Reshaping a nanobody interface on a bacterial lipoprotein

A glutamate projects from a helix of the target, a putative periplasmic or secreted bacterial lipoprotein, and offers its negative charge to a 126-residue nanobody. All structures and outcomes here come from computation, and none has been measured.

Target sequence: MPKRYTSRELIKLAEEYGWELVSVKGDHHNFKHQESRFVVTIVHPQKDVPIGRAVNTVKKIKLEVK

Starting nanobody, numbered sequentially rather than by an antibody scheme: QVQLQESGGGLVQAGGSLRLSCAASERLFGAAAMGWFRQGPGKEREFAAAISRNGGSTYYADSVKGRFTISRDNDKNTVYLQMNSLKPDDTAVYYCAATYSRSSSSLFNPDYYIYWGQGTQVTVSS

Backbone model:
């Protein structure tokens, strides 16, 4: 079963993997990483991130998608 | 990994003062507004004070206004909570917390805070 994530957990995970906050617009928190072309956007606060979005976001955070 | 660490708690007589400190990592401190929350015995965690990212605005719960002062020292990446005229009702575990939110109304709401310290006990005896 895939792990369910809160937005707080995703932000912590992103920062653990070296992603840095570059902007906040409303609830949208935008992160960049030197080794990635993606911008990772996390809507916060969000108690229960939809599983499909969380899985895709975690893959980007862990640099498993190019 | 420890992002926020509180210190300065202890036992103090009513009417006394304490200063709490919250050290943060440089990256977190530069990006975040900082808040203090407290949880008394048998009570829910409640907002005490917050300071904006740039230090330009401070916010206080009505129960502490006029007695507590929040400040930040950007050279030391540290937030302080100066607590004066302490009352037994101020007895609580005090938590430092950090949020990236840019909205002032979010500073009162613990759900917006991403990083939390482990807490420091303040006990005010009568």
């Amino acid at each position: 079963m895939p792990k369910r994530y809160t937005s707080r957990e995703l932000i912590k995970l992103a920062e653990e993997y070296g992603w840095e906050l570059v902007s906040v617009k409303g609830d949208h928190h935008n992160f960049k990483h030197q080794e990635s072309r993606f911008v990772v956007t996390i809507v916060h606060p969000q108690k229960d991130v939809p599983i499909g979005r969380a899985v895709n976001t975690v893959k980007k955070i862990k640099l498993e998608v190019k | 990994q420890v992002q926020l660490q509180e210190s300065g708690g202890g036992l103090v007589q009513a009417g006394g003062s304490l200063r709490l400190s919250c050290a943060a990592s440089e990256r977190l401190f530069g990006a975040a507004a900082m808040g203090w929350f407290r949880q008394g015995p048998g009570k829910e965690r409640e907002f005490a004070a917050a300071i904006s990212r740039n230090g330009g605005s401070t916010y206080y719960a009505d129960s502490v206004k006029g007695r507590f002062t929040i400040s930040r020292d950007n050279d030391k990446n540290t937030v302080y909570l100066q607590m004066n005229s302490l009352k037994p009702d101020d007895t609580a575990v005090y938590y430092c917390a950090a949020t990236y939110s840019r909205s002032s109304s979010s500073l009162f709401n613990p759900d917006y805070y991403i990083y939390w310290g482990q807490g420091t006990q303040v006990t005010v005896s009568s």

That glutamate, Glu15, meets the binder's Arg27 in CDR1 and its Tyr100 and Tyr115 in CDR3. Each design modifies the parent, the best binder so far. Substitutions always refer to the binder, whose positions 27 to 31 lie in CDR1 and 100 to 115 in CDR3.

The first design combines Y100D, I114L and Y115D. Both tyrosines hydrogen-bond to Glu15, Tyr100 also rests on target Leu21 and His29, and Ile114 nestles among target Arg8, Ile11, Lys12 and His44. Predicted engagement is greatly reduced relative to the parent. No reliable pose emerges, plausibly because the aspartates repel Glu15.

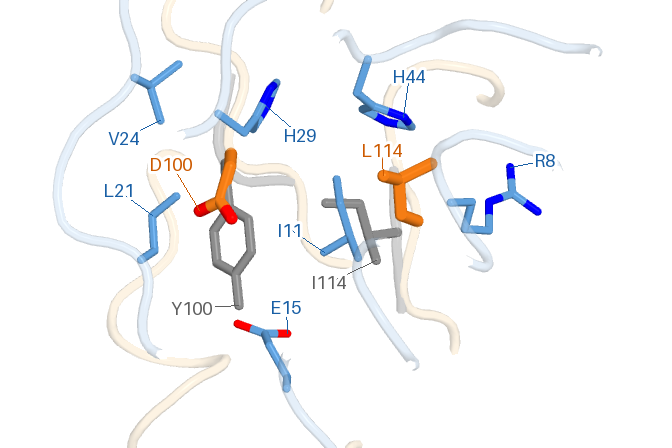
I114L and Y100D, overlaid on the parent pose near Ile11 and Glu15, with old side chains gray, new ones orange and target residues blue. In every panel, a dashed line is a polar contact in that particular model; the text goes by what most predictions agree on, which may be fewer bonds.

Y100F, Y113Q and I114Y alter the same Tyr100 and Ile114 contacts, along with Tyr113, whose backbone bonds to target Arg8. Modelled binding is severely impaired, and the pose is uncertain. Phenylalanine lacks a hydroxyl for Glu15, while tyrosine may overfill the space at 114.

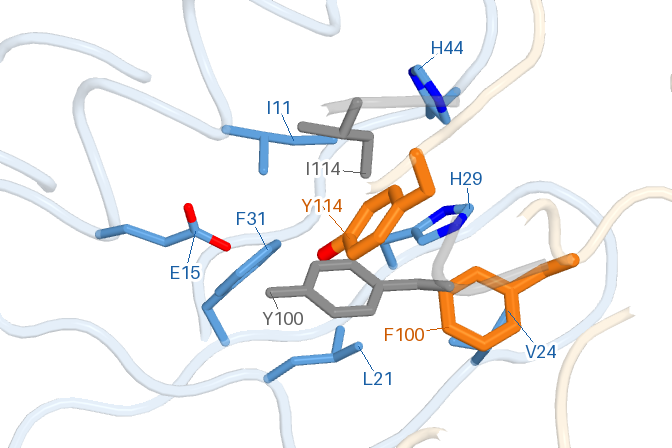
I114Y and Y100F beside target Ile11, Glu15 and His44.

Y100A and D111S replace the tyrosine facing Glu15 and an aspartate that grazes target Arg8, His44 and Pro45. Predicted affinity moves sharply downward. The binder finds no convincing placement, probably because alanine supplies neither ring nor hydroxyl.

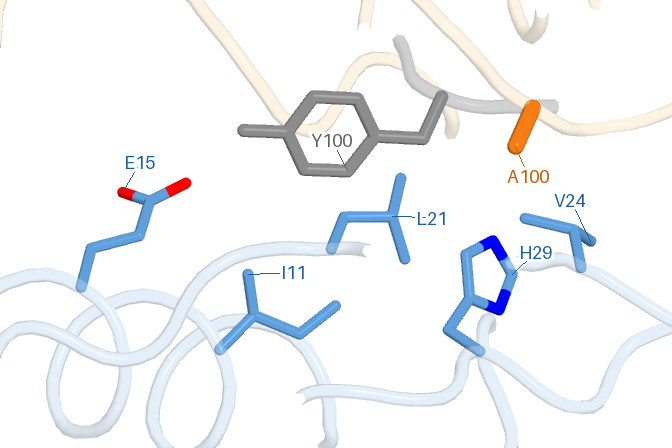
Y100A near target Glu15, Leu21 and His29.

R27M, Y100F and Y112W change Arg27, salt-bridged to Glu15; Tyr100, hydrogen-bonded to it; and Tyr112, which lies on target Pro45 and bonds to His44 through its backbone. The combination is predicted to be very harmful. No dependable pose remains, perhaps because methionine and phenylalanine make poor partners for a carboxylate.

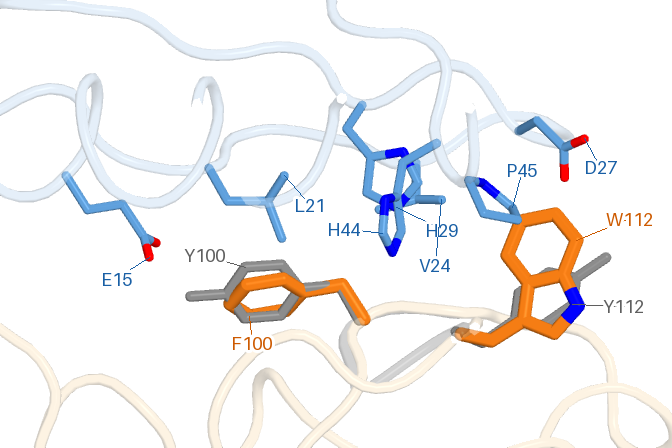
Y100F and Y112W, overlaid on the parent pose near target Glu15 and Pro45.

A31N and R102D replace Ala31, which has no lasting target contact, and Arg102, which leans on target Val24. The change helps predicted binding, and this design becomes the parent. Neither new residue steadily touches the target, so contacts do not explain the gain, although the arginine appears dispensable.

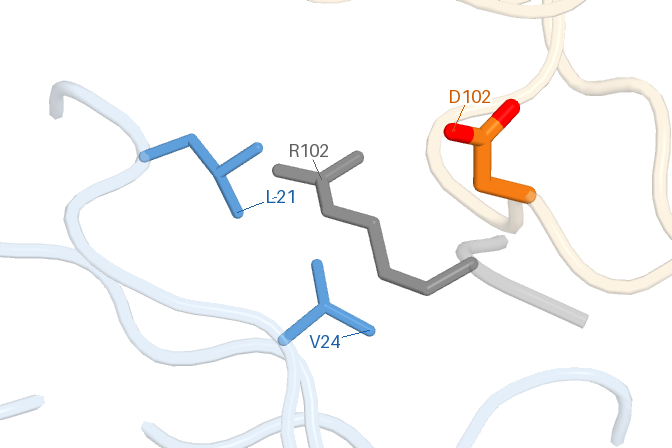
R102D near target Leu21 and Val24.

S101T, I114Y and Y115Q come next. Ser101 brushes target His29, Ile114 fits against Ile11, Lys12 and His44 with its backbone now bonded to Arg8, and Tyr115 touches Lys12 and Glu15. Against the new parent, computed affinity is far lower. The pose is unresolved; crowding at 114 or loss of the ring at 115 could be responsible.

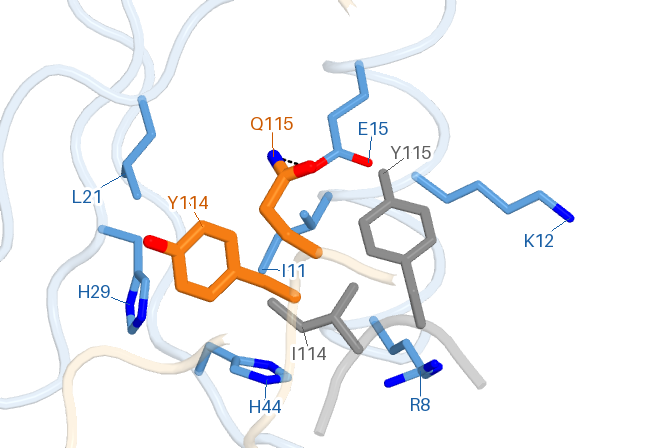
I114Y and Y115Q beside target Ile11, Lys12 and Glu15.

R27N, Y112N and Y113M replace the arginine paired with Glu15, the tyrosine on Pro45, and a tyrosine now only skimming Arg8. Expected engagement falls steeply. There is no trustworthy pose, possibly because asparagine reproduces neither the charge at 27 nor the broad surface at 112.

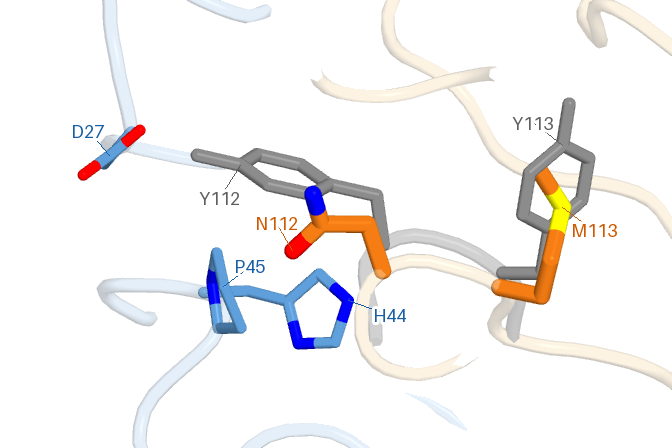
Y112N and Y113M, overlaid on the parent pose near target His44 and Pro45.

S101Q and F108I change the serine bordering His29 and a phenylalanine without steady target contact. Predicted binding is badly impaired. Gln101 lies against target His29 and bonds to the His44 backbone, while Ile108 makes no lasting contact. The pose shifts: the binder gains contacts with Val24, His44 and Arg8, but Arg27 and Tyr100 both release Glu15. That loss probably outweighs the gains.

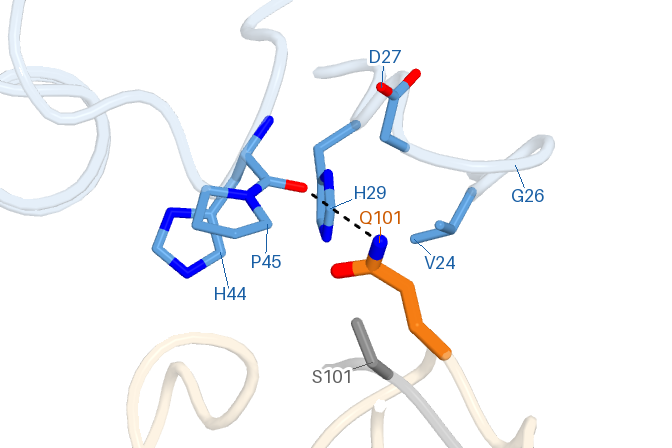
S101Q near target His29 and His44.

D111S, I114G and Y115F affect Asp111, salt-bridged to target Lys47 in this parent, Ile114 against Ile11, and Tyr115, bonded to Glu15. Modelled affinity drops a long way, and no pose is convincing. Removing a charge, a hydrophobic side chain and a hydroxyl together likely leaves too little grip.

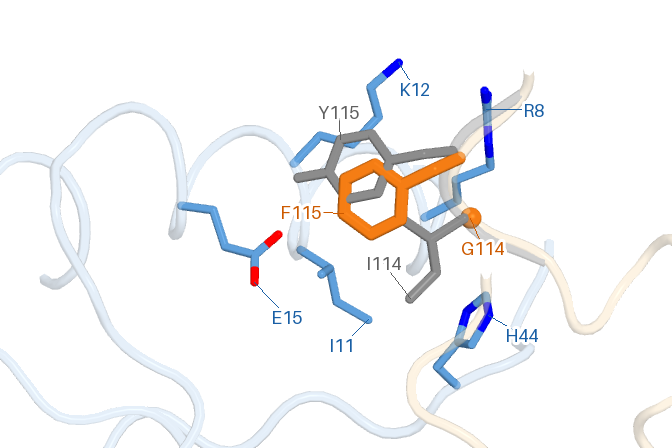
I114G and Y115F, overlaid on the parent pose near target Ile11 and Glu15.

R27Y, Y100H and S101Y replace Arg27 and Tyr100, both bound to Glu15, and the serine near His29. The predicted effect is strongly harmful. Placement becomes unreliable, perhaps because tyrosine lacks arginine's charge and histidine lacks tyrosine's reach.

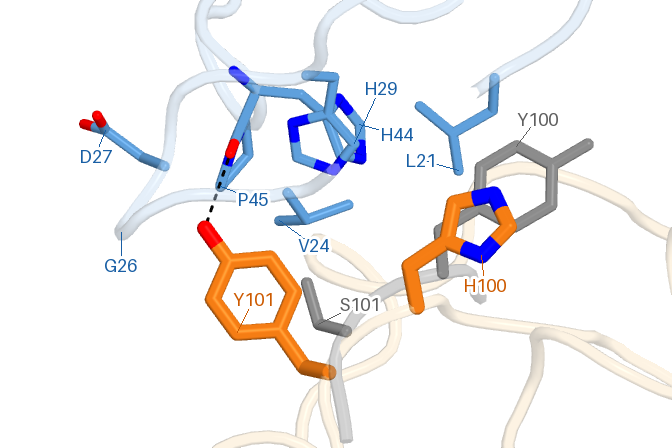
Y100H and S101Y near target Leu21, Asp27 and His29.

G30R, S101Q and P110E alter Gly30 and Pro110, neither in steady contact, and Ser101 at the edge of His29. The change helps computed binding, and this design is the new parent. Gln101 rests on target His29 and hydrogen-bonds to Asp27 and the backbones of Gly26 and His44. Arg30 and Glu110 make no lasting contact; binder Asn31 settles onto target Leu21, and Ile114 leaves Lys12.

Glutamine's long amide side chain seems suited to bridging these target loops, and here the Glu15 contacts survive. Because S101Q also appeared in the much poorer design with F108I, its value likely depends on the accompanying substitutions.

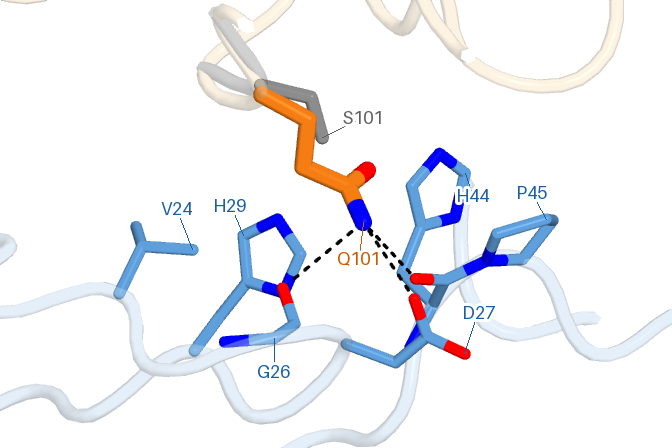
S101Q among target Gly26, Asp27, His29 and His44.

Y112D and I114N replace side chains lying against target Pro45 and against Ile11 and His44, respectively. Predicted affinity ends far below the parent's, without a credible pose. Small polar groups probably cover these nonpolar surfaces poorly.

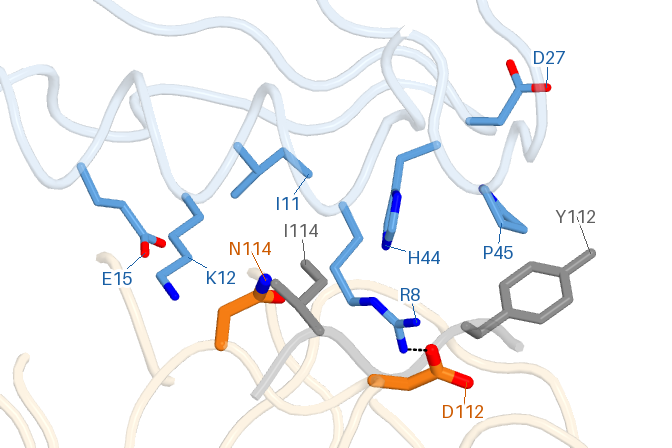
I114N and Y112D near target Ile11, His44 and Pro45.

Y100M, I114F and Y115F change both tyrosines bonded to Glu15 and the isoleucine beside Ile11. Modelled engagement is much reduced, and the pose is undetermined. The replacements are all hydrophobic, which suggests that nonpolar bulk cannot stand in for hydrogen bonds and close fit.

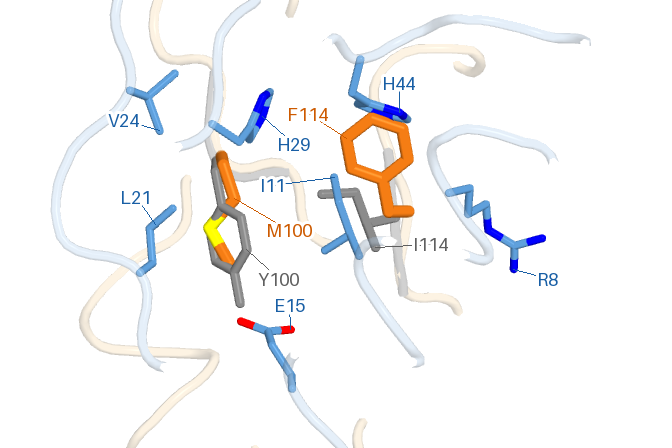
Y100M and I114F, overlaid on the parent pose near target Ile11, Glu15 and Leu21.

R27H and N31V replace the arginine paired with Glu15 and the asparagine on Leu21. Predicted binding is impaired, though less drastically. Neither new residue keeps a steady contact. Histidine, shorter and mostly uncharged, likely cannot sustain the salt bridge, but the lost Leu21 contact may also matter.

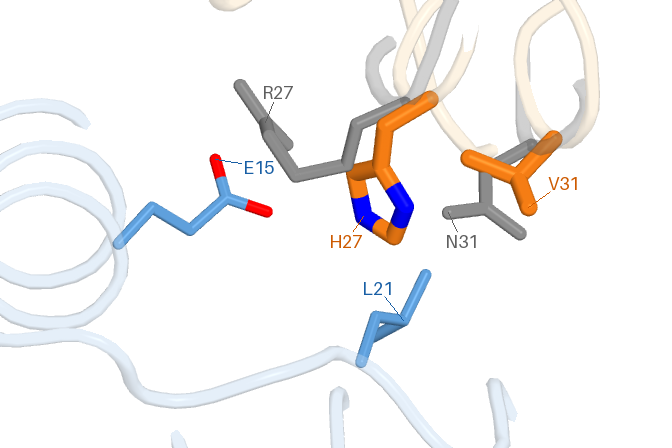
R27H and N31V near target Glu15 and Leu21.

R27Y, Y100R and Y112T alter Arg27 and Tyr100 at Glu15, and Tyr112 at Pro45. Computed affinity moves far downward, with no secure pose. Moving the positive charge to position 100 apparently cannot compensate for the lost salt bridge and aromatic packing.

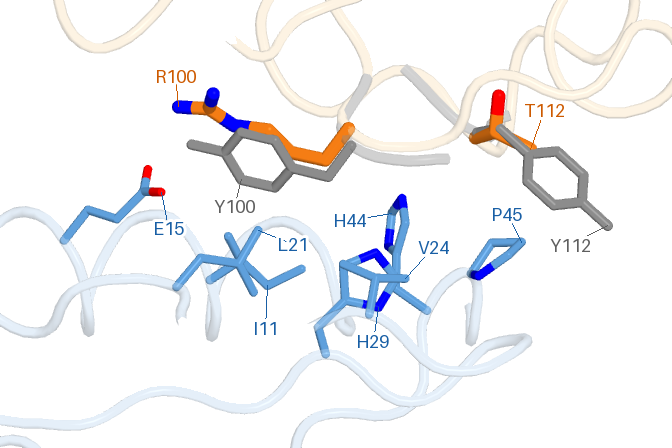
Y100R and Y112T near target Glu15, Leu21 and Pro45.

Y100H, Q101M and Y112F change the tyrosine at Glu15, the glutamine linking the target loops, and the tyrosine on Pro45. The set is predicted to be highly detrimental, and no pose can be trusted. Methionine cannot reproduce the amide's hydrogen bonds, and histidine may fall short of Glu15.

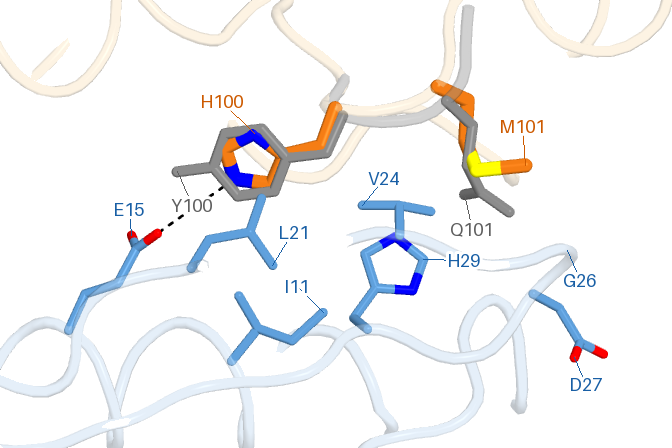
Y100H and Q101M near target Glu15, Asp27 and His29.

The best design carries G30R, A31N, S101Q, R102D and P110E. Its interface is modelled with confidence, and its predicted binding is far better than that of the starting nanobody.

Best sequence: QVQLQESGGGLVQAGGSLRLSCAASERLFRNAAMGWFRQGPGKEREFAAAISRNGGSTYYADSVKGRFTISRDNDKNTVYLQMNSLKPDDTAVYYCAATYQDSSSSLFNEDYYIYWGQGTQVTVSS

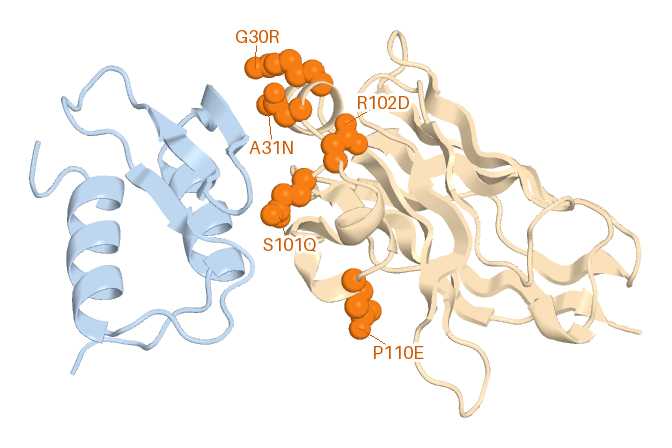
The complete complex, with the target pale blue, the binder pale orange and substituted side chains as orange spheres.

The predictions favor a binder that surrounds target Glu15 with a positive charge at position 27 and tyrosine hydroxyls at 100 and 115, whose rings also cover Leu21, His29 and Lys12. They favor a compact branched side chain, isoleucine, at 114 against Ile11 and His44, and tyrosine at 112 over Pro45; the backbone at these positions bonds to Arg8 and His44, respectively. In the right context, glutamine at 101 adds hydrogen bonds to the target loops, and asparagine at 31 touches Leu21.

The predictions disfavor acidic groups facing Glu15, loss of its hydrogen-bonding partners, large rings or glycine at 114, and new contacts gained at the expense of Glu15. Since no substitution was tried alone, these preferences are inferences from combinations.